The target is the chaperone modulator CbpM from Alteromonadales.

Target sequence: MSETLLIISFEELCHIEQLSKDMIIEVIDYGIAEPVSGDNTRNWVFDTNSVRWVKKAITLYSQLELDWIAVAMIVELLKQKEKLTEENENLQRRLMRF

Starting antibody Fv, numbered sequentially along each chain: VH: QVQLQESGPGLVKPSETLSLTCTVSGFSLKFYSLHWVRQAPGKGLEWLGVIFAKGGTSYNTPFTSRLTISVDTSKNQFSLKLSSVTAADTAVYYCARKGHYAFDHWGQGTLVTVSS VL: EIVLTQSPDFQSVTPKEKVTITCRASQSVSKYLHWYQQKPDQSPKLLIKHASTLESGIPSRFSGSGSGTDFTLTINSLEAEDAATYYCQQSLPYPLTFGQGTKLEIK

Computed backbone of the complex, before any changes:
Amino acid sequence: MSETLLIISFEELCHIEQLSKDMIIEVIDYGIAEPVSGDNTRNWVFDTNSVRWVKKAITLYSQLELDWIAVAMIVELLKQKEKLTEENENLQRRLMRF
Amino acid sequence: QVQLQESGPGLVKPSETLSLTCTVSGFSLKFYSLHWVRQAPGKGLEWLGVIFAKGGTSYNTPFTSRLTISVDTSKNQFSLKLSSVTAADTAVYYCARKGHYAFDHWGQGTLVTVSS
Amino acid sequence: EIVLTQSPDFQSVTPKEKVTITCRASQSVSKYLHWYQQKPDQSPKLLIKHASTLESGIPSRFSGSGSGTDFTLTINSLEAEDAATYYCQQSLPYPLTFGQGTKLEIK
């Protein structure tokens, strides 16, 4: 079952997750994460995965006092690491069946 | 060195499509949103739209049905197409990069005149 | 949509005097309000970002202040080269919007 079935609006995201509107917009502007639909901030909608990356990016920005380009690079590397970890685990499971 | 340069035809006939290209250098398109802004003669600045680094777009309300912004990362170019133009679309068109907070680099602008 | 209203629309000013331009937003934009200078036949030039942060290379006679809905650009000893049109711009919600502009001329 995919976690992408949970959907939250931009307004809901700002209130429930204690995330500032301005930081969410910066995350989108720098291409760190993206809404799943919507053509302006009033219409933006996010799924579980996009919310996760928005939260991670804002945490990196505020807690490590990084600029947004550095955050974008780190998030890109984290996404690559996550992908490679998943591939490694899949390959190990296939090898253990033999 | 960050540079942006608009190019395209200076004259467009009414009802046709205005098409412009912005060629960029000195920064990675991977990390910046790119915007179009225009200025009618003697008038103020009007934001037209953006293409975000991951390819999504957002357009100013009056233009949602007529405006398309796209990017070609292999050529370091992004483009504007505005369909069904009228004399009201005569303006200087600027491309701009959004840095932290604000438009920190602008092209020189290109005048497009809509006339028979 | 956020409407930005500048005041005044036009001002004729004596060199060395202090100049104040205001920008009022129809809703709070927090500190996401920026100021540009545009001279005739030139592209806009960023002066102040994030309400009060001076852009690199901009003379220190320029300053900005404000938060929420009320913002001010100050030129603290006008020079002849400051004759230009000044725009505020907000970057909090999309669509992004500009003020109508304030034209300064030297008297």

Every structure and outcome here reflects a computational view of the interface, not a laboratory measurement.

## Candidate 1: heavy Gly56

The predicted binding call for heavy Gly56 to Asn is a gain. The glycine, in CDR-H2, has no steady contact with the target. Asparagine hydrogen-bonds to target Glu34 through both backbone and side chain, bonds to the backbone of Pro35, and rests against Glu34 and Val36. A small amide seems well suited to the polar groups along this target loop. This candidate becomes the parent sequence.

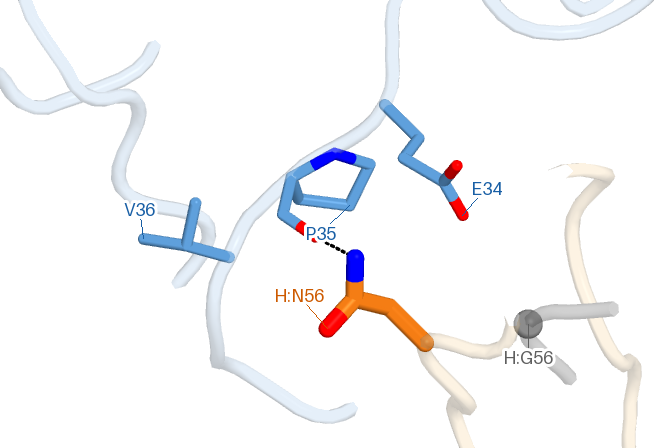
Heavy Gly56 to Asn, with the old residue in gray, the new in orange, and target Glu34, Pro35 and Val36 in blue. Here and below, any dashes link polar atoms that lie close in one sampled model; a bond that most other predictions lack is treated as absent in the text.

## Candidate 2: heavy Ser33, light Ser30

The computed effect of heavy Ser33 to Arg with light Ser30 to Met, judged against the parent sequence, is a large reduction in binding. The heavy serine, in CDR-H1, only grazes target Asp29, and the light one, in CDR-L1, has no lasting contact. The candidate cannot be placed reliably, so the contacts neither explain the loss nor single out a mutation.

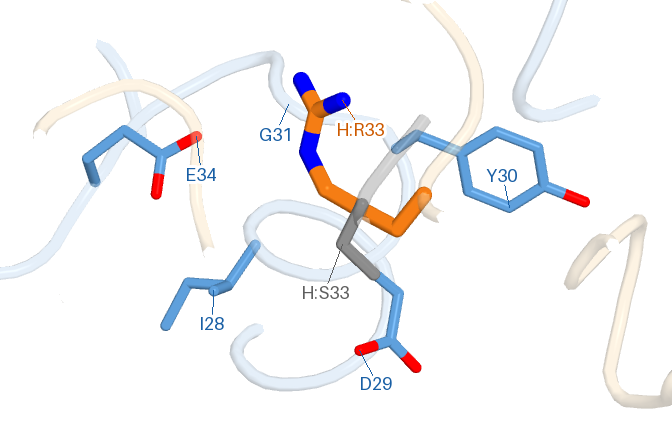
Heavy Ser33 to Arg, with target Ile28, Asp29, Tyr30 and Glu34.

## Candidate 3: heavy Phe52 and Lys54

Predicted affinity after heavy Phe52 to Val and heavy Lys54 to Asn is sharply reduced. In the parent's CDR-H2, the phenylalanine lies against target Ile28, Glu34, Pro35 and Trp44, while the lysine leans on Glu34 and bonds to it through the backbone. No dependable complex emerges. Valine may be too small to cover the ring's patch, but either mutation could be responsible.

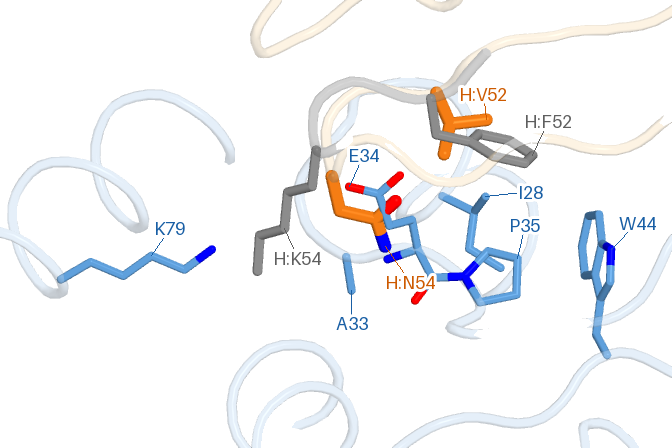
Heavy Phe52 to Val and Lys54 to Asn, overlaid on the parent's pose near target Ile28, Glu34, Pro35 and Trp44.

## Candidate 4: heavy Ser33 and Phe52

For heavy Ser33 to Lys with heavy Phe52 to Lys, the modelled binding call is a large loss. The binder's position is uncertain, leaving only the old contacts to reason from. A flexible, charged chain is plausibly a poor replacement for a ring against target Ile28 and Trp44, although its effect cannot be separated from that of the lysine introduced near target Asp29.

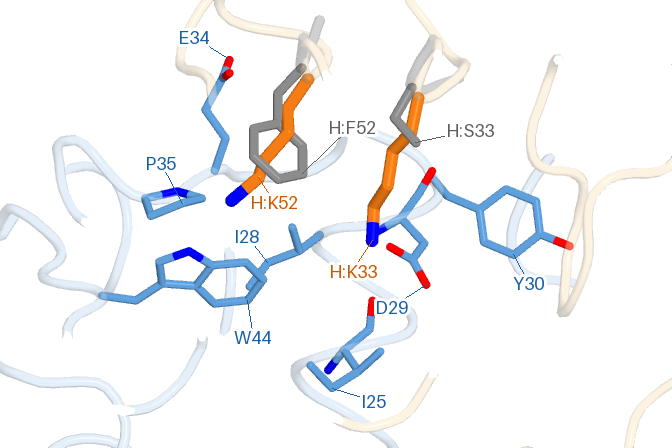
Heavy Ser33 to Lys and Phe52 to Lys, set on the parent's pose beside target Ile28, Asp29 and Trp44.

## Candidate 5: heavy His100

The expected effect of heavy His100 to Trp on binding is a steep reduction. This CDR-H3 histidine sits against target Tyr30 and hydrogen-bonds to it through its own backbone. With tryptophan, no convincing arrangement is found. The larger indole may not fit where the loop runs so close to the target helix.

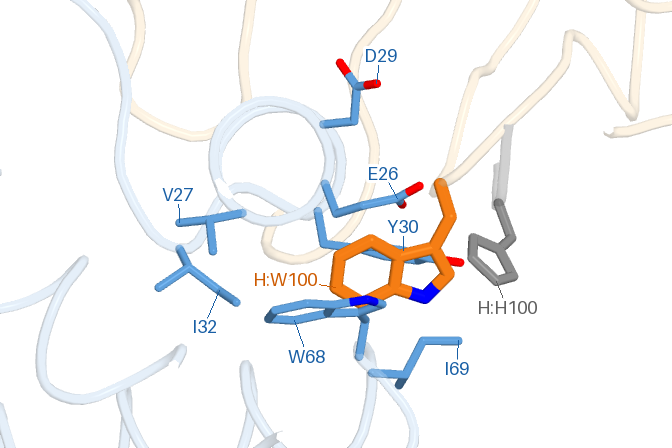
Heavy His100 to Trp, superposed on the parent's pose with target Glu26, Tyr30, Trp68 and Ile69.

## Candidate 6: heavy Lys54

Computed affinity after heavy Lys54 to Phe is greatly reduced. The mutation removes a positive charge close to target Lys79, which might seem helpful, but the binder's lysine also lies along the acidic target Glu34. The candidate has no trustworthy placement; the likely reading is that this polar spot suits a flexible, basic chain better than a hydrophobic ring.

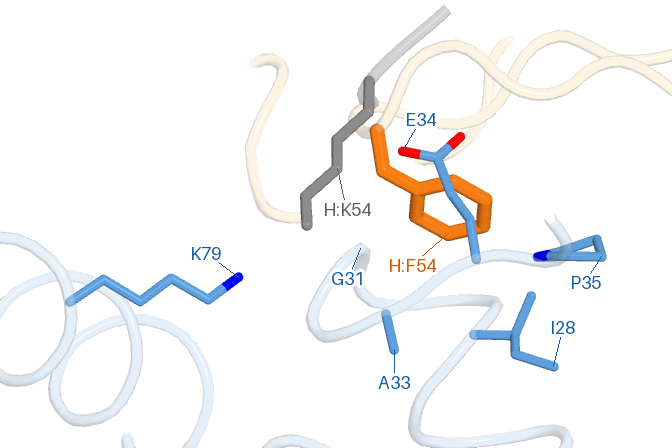
Heavy Lys54 to Phe, placed on the parent's pose near target Gly31, Glu34 and Lys79.

## Candidate 7: heavy Asn56 and Tyr59

The predicted call for heavy Asn56 to Val with heavy Tyr59 to His is a loss of binding. Valine still touches target Glu34 but gives up the hydrogen bonds to Glu34 and Pro35 and the contact with Val36. Further along CDR-H2, histidine keeps the backbone bond to target Asp39 and adds further bonding there. Losing the amide probably outweighs that addition.

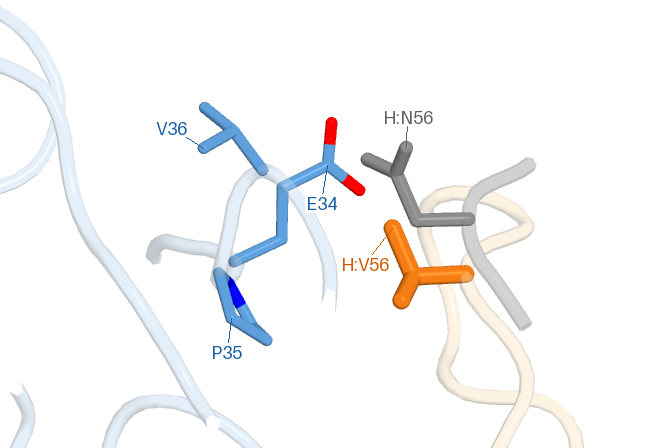
Heavy Asn56 to Val, beside target Glu34, Pro35 and Val36.

## Candidate 8: heavy Lys30

The modelled effect of heavy Lys30 to Arg on binding is roughly neutral. Either side chain at this CDR-H1 position only brushes target Tyr30 and Glu76. With the charge conserved and the contact marginal, there appears to be little to change, and the parent sequence keeps its lysine.

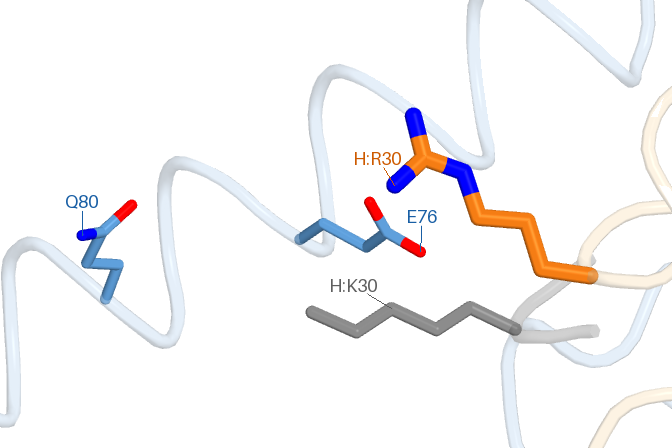
Heavy Lys30 to Arg, with target Glu76 and Gln80.

## Candidate 9: heavy Ser58

Expected affinity after heavy Ser58 to Thr is much lower. This CDR-H2 serine tucks against target Asp39 and hydrogen-bonds to Trp44 and the Gly38 backbone. Threonine retains the hydroxyl, yet the complex is no longer modelled with confidence. That suggests a snug site, where an extra methyl group crowds the loop or turns the hydroxyl away from its partners.

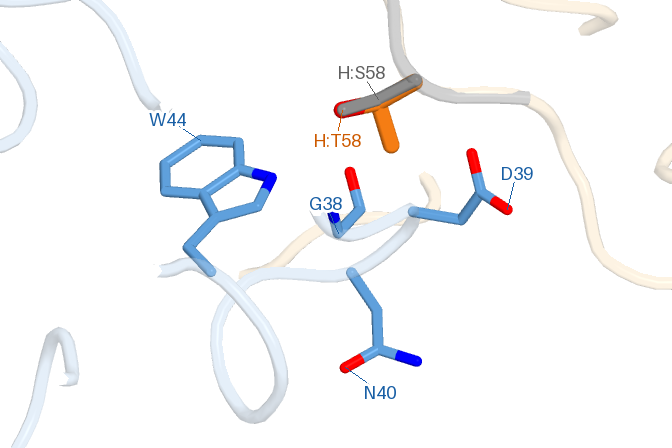
Heavy Ser58 to Thr, overlaid on the parent's pose by target Gly38, Asp39 and Trp44.

## Candidate 10: heavy Ser33 and Tyr59

For heavy Ser33 to Arg with heavy Tyr59 to Asn, the computed binding call is a gain. Arginine settles against target Asp29, which serine scarcely reached, and asparagine preserves the backbone bond to target Asp39. Elsewhere, heavy Lys30 meets target Glu76, and heavy Lys54 is no longer close to target Lys79.

A longer, basic side chain by an aspartate makes chemical sense, but the same arginine is present in candidate 2, so its value seems to depend on the accompanying mutation. Both changes enter the parent sequence.

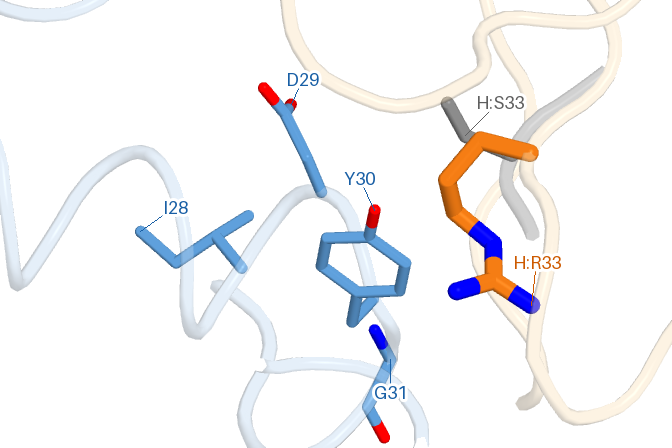
Heavy Ser33 to Arg, alongside target Ile28, Asp29, Tyr30 and Gly31.

## Candidate 11: heavy Lys54

The predicted effect of heavy Lys54 to Phe, judged against the updated parent sequence, is a large reduction in binding. The position loses its hold on target Glu34, and the ring lies against target Leu64 instead. Heavy Phe31 also parts from target Glu76, and heavy Tyr32 from target Ile69. The new hydrophobic contact apparently cannot pay for disturbing both CDR-H1 and CDR-H2.

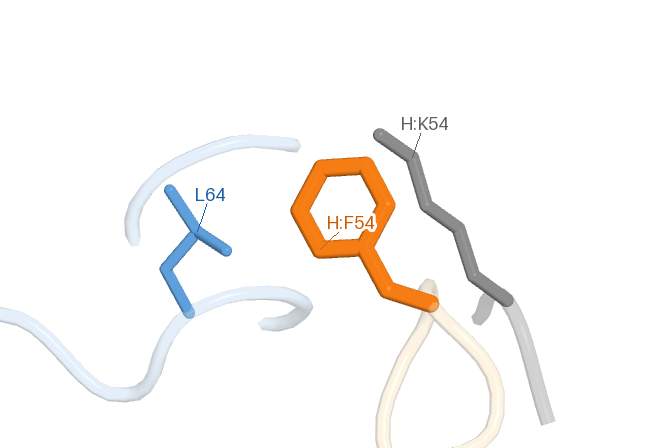
Heavy Lys54 to Phe near target Leu64, with the parent binder laid onto the new pose.

## Candidate 12: heavy Lys30

Modelled affinity after heavy Lys30 to Arg is essentially unchanged. In this background the lysine forms a salt bridge with target Glu76, and arginine keeps it. Packing against Glu76 falls away here and at heavy Phe31, while heavy His100 picks up target Trp68 and light Tyr94 picks up target Ile25. Either positive side chain seems to serve, and lysine stays.

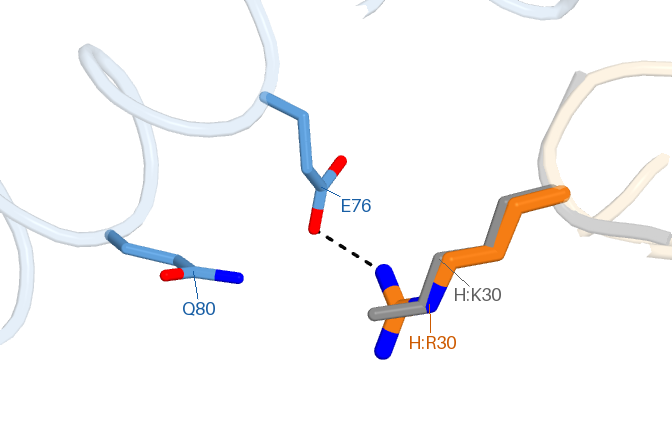
Heavy Lys30 to Arg, next to target Glu76 and Gln80.

## Candidate 13: heavy Ser58, light Tyr94

The expected binding call for heavy Ser58 to Gly with light Tyr94 to Ser is a loss. The tyrosine, in CDR-L3, hydrogen-bonds to target Asp29, lies against Asn40 and Trp44, and holds Thr41 through its backbone. Neither replacement keeps a stable contact, so the heavy serine's bonds to target Gly38 and Trp44 go too.

The binder shifts. Heavy Lys98 and Gly99 gain contacts around target Glu26 and Tyr30, but heavy Phe31, Arg33 and Phe52 leave target Ile69, Asp29 and Ile28, respectively. Together, the replaced residues probably help set the binder's orientation.

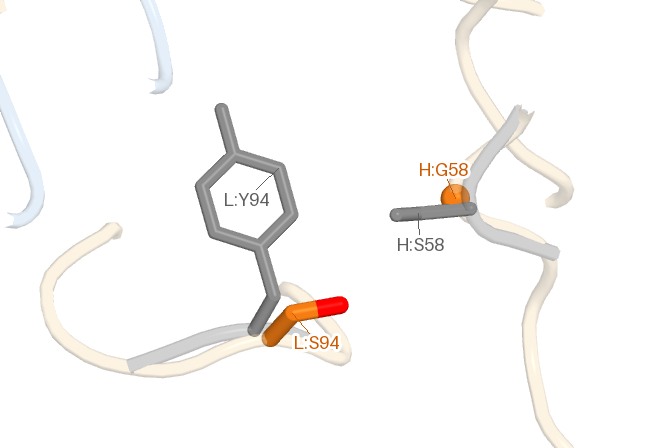
Light Tyr94 to Ser and heavy Ser58 to Gly, with the parent binder laid onto the new pose and no target residue near enough to draw.

## Candidate 14: heavy Tyr101, light Pro93

The computed effect of heavy Tyr101 to Ser with light Pro93 to Asp is an improvement in binding. In CDR-L3, proline hardly reaches target Thr41, whereas aspartate hydrogen-bonds to it and forms a salt bridge with target Lys21. Neighbouring light Tyr94 gains packing against target Ile25 and Thr41.

In CDR-H3, serine gives up the tyrosine's packing on target Glu26, and heavy His100 eases off target Tyr30. The new charge pair is an attractive explanation, though neither mutation is tested alone. Both join the parent sequence.

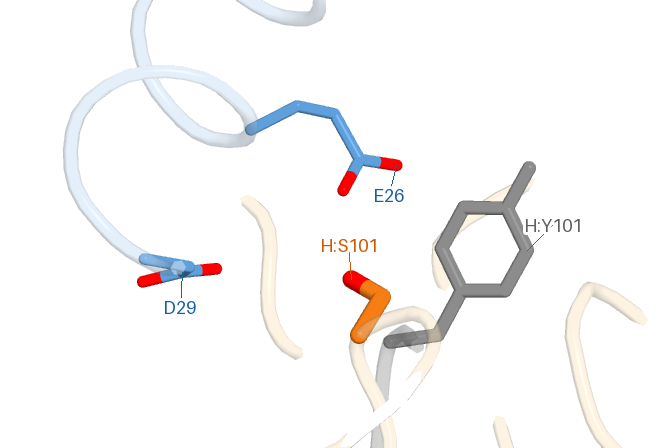
Heavy Tyr101 to Ser, with target Glu26 and Asp29.

## Candidate 15: light Leu92 and Tyr94

Predicted affinity after light Leu92 to Asp and light Tyr94 to Asn is reduced. Leucine rests on target Lys21 and Asp22. Its replacement forms a salt bridge with Lys21, but light Asp93 loses its own, so the pairing merely moves. Asparagine still meets target Asn40 and Trp44 but lacks the tyrosine's contacts with Ile25, Asp29 and Thr41. New contacts from CDR-H3 and light Tyr32 do not appear to compensate.

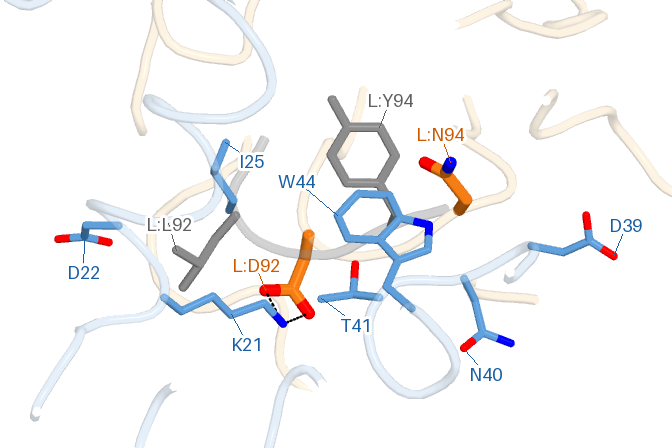
Light Leu92 to Asp and Tyr94 to Asn, among target Lys21, Asp22, Ile25, Asn40, Thr41 and Trp44.

## Candidate 16: heavy Thr57, light Leu92

For heavy Thr57 to Lys with light Leu92 to Gln, the modelled binding call is a loss. Glutamine stays against target Lys21 and trades packing on Asp22 for a hydrogen bond. Heavy position 57 only skims target Gly38 and Asp39 either way, but its neighbours rearrange. Heavy Asn56 moves from target Pro35 and Val36 to Ser37 and Gly38, heavy Ser58 loses its bond to Gly38, and heavy Asn59 gains a backbone bond to Asp39. Either this rearrangement or the missing leucine could account for the result.

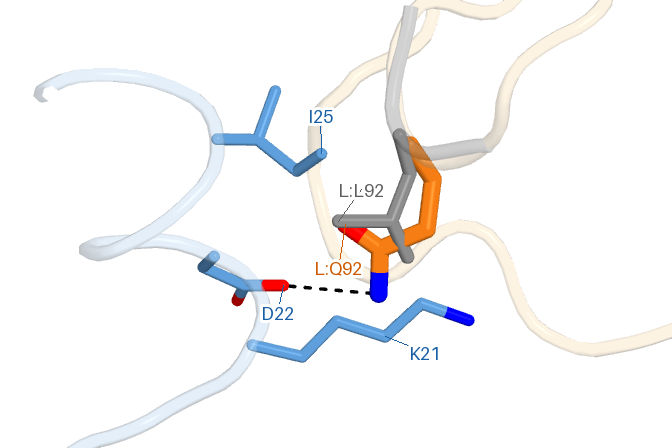
Light Leu92 to Gln, beside target Lys21, Asp22 and Ile25.

## Candidate 17: heavy Lys54 and Ser101

The expected effect of heavy Lys54 to Arg with heavy Ser101 to Gly on binding is about neutral. Arginine preserves the lysine's contacts and adds salt bridges to target Glu34 and Asp47, while the glycine backbone bonds to target Asp29. The richer contacts bring no clear benefit, perhaps because desolvation or added loop flexibility offsets them. Neither mutation is retained.

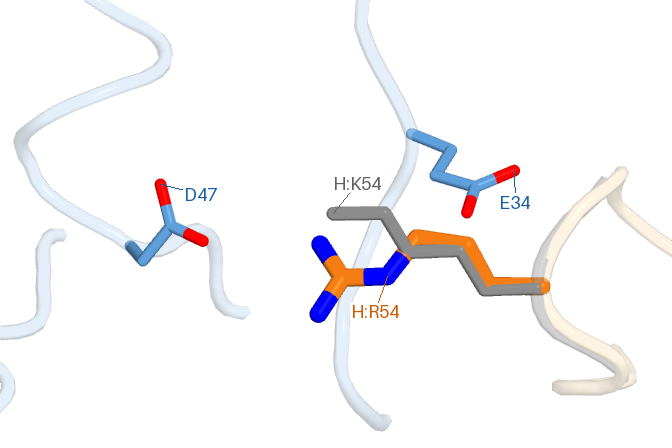
Heavy Lys54 to Arg, with target Glu34 and Asp47.

## What the predictions favor

The best design is candidate 14, predicted to bind far better than the start. It carries heavy Ser33 to Arg, Gly56 to Asn, Tyr59 to Asn and Tyr101 to Ser, plus light Pro93 to Asp, and its interface is modelled with confidence.

Final sequence: VH: QVQLQESGPGLVKPSETLSLTCTVSGFSLKFYRLHWVRQAPGKGLEWLGVIFAKGNTSNNTPFTSRLTISVDTSKNQFSLKLSSVTAADTAVYYCARKGHSAFDHWGQGTLVTVSS VL: EIVLTQSPDFQSVTPKEKVTITCRASQSVSKYLHWYQQKPDQSPKLLIKHASTLESGIPSRFSGSGSGTDFTLTINSLEAEDAATYYCQQSLDYPLTFGQGTKLEIK

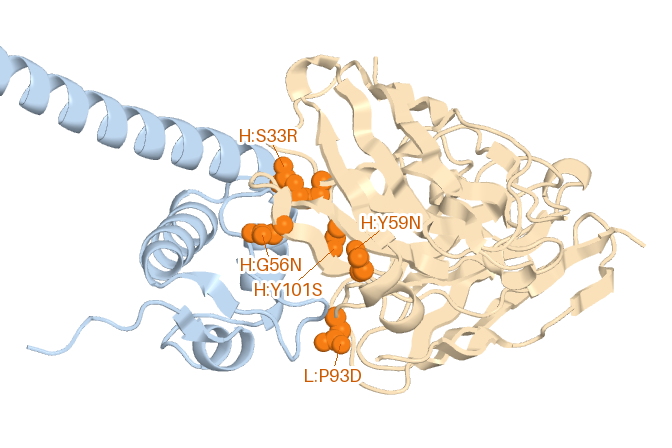
The whole final complex, with the target pale blue, the binder pale orange, and side chains that differ from the start as orange spheres.

The predictions favor basic side chains facing this largely acidic surface: heavy Arg33 and Lys98 at target Asp29, and lysine or arginine at heavy positions 30 and 54, by target Glu76 and Glu34. Target Lys21 is met by the acidic light Asp93, with light Leu92 packed alongside. The support for heavy Arg33 and light Asp93 comes only from paired mutations.

Aromatic residues cover the hydrophobic patches: heavy Phe31 on target Ile69, Ala72 and Met73, heavy Phe52 on target Ile28 and Pro35, and light Tyr94 on target Ile25 and Trp44. The target loop from Glu34 to Asp39 is best matched by small hydrogen-bonding residues, notably heavy Asn56 and Ser58.

The clearest things to avoid are phenylalanine at heavy 54, threonine at heavy 58 and tryptophan at heavy 100, each sufficient for a large predicted loss. Every candidate that replaces heavy Phe52, light Leu92 or light Tyr94 also fares worse, though always with a second mutation, so the predictions favor keeping those side chains.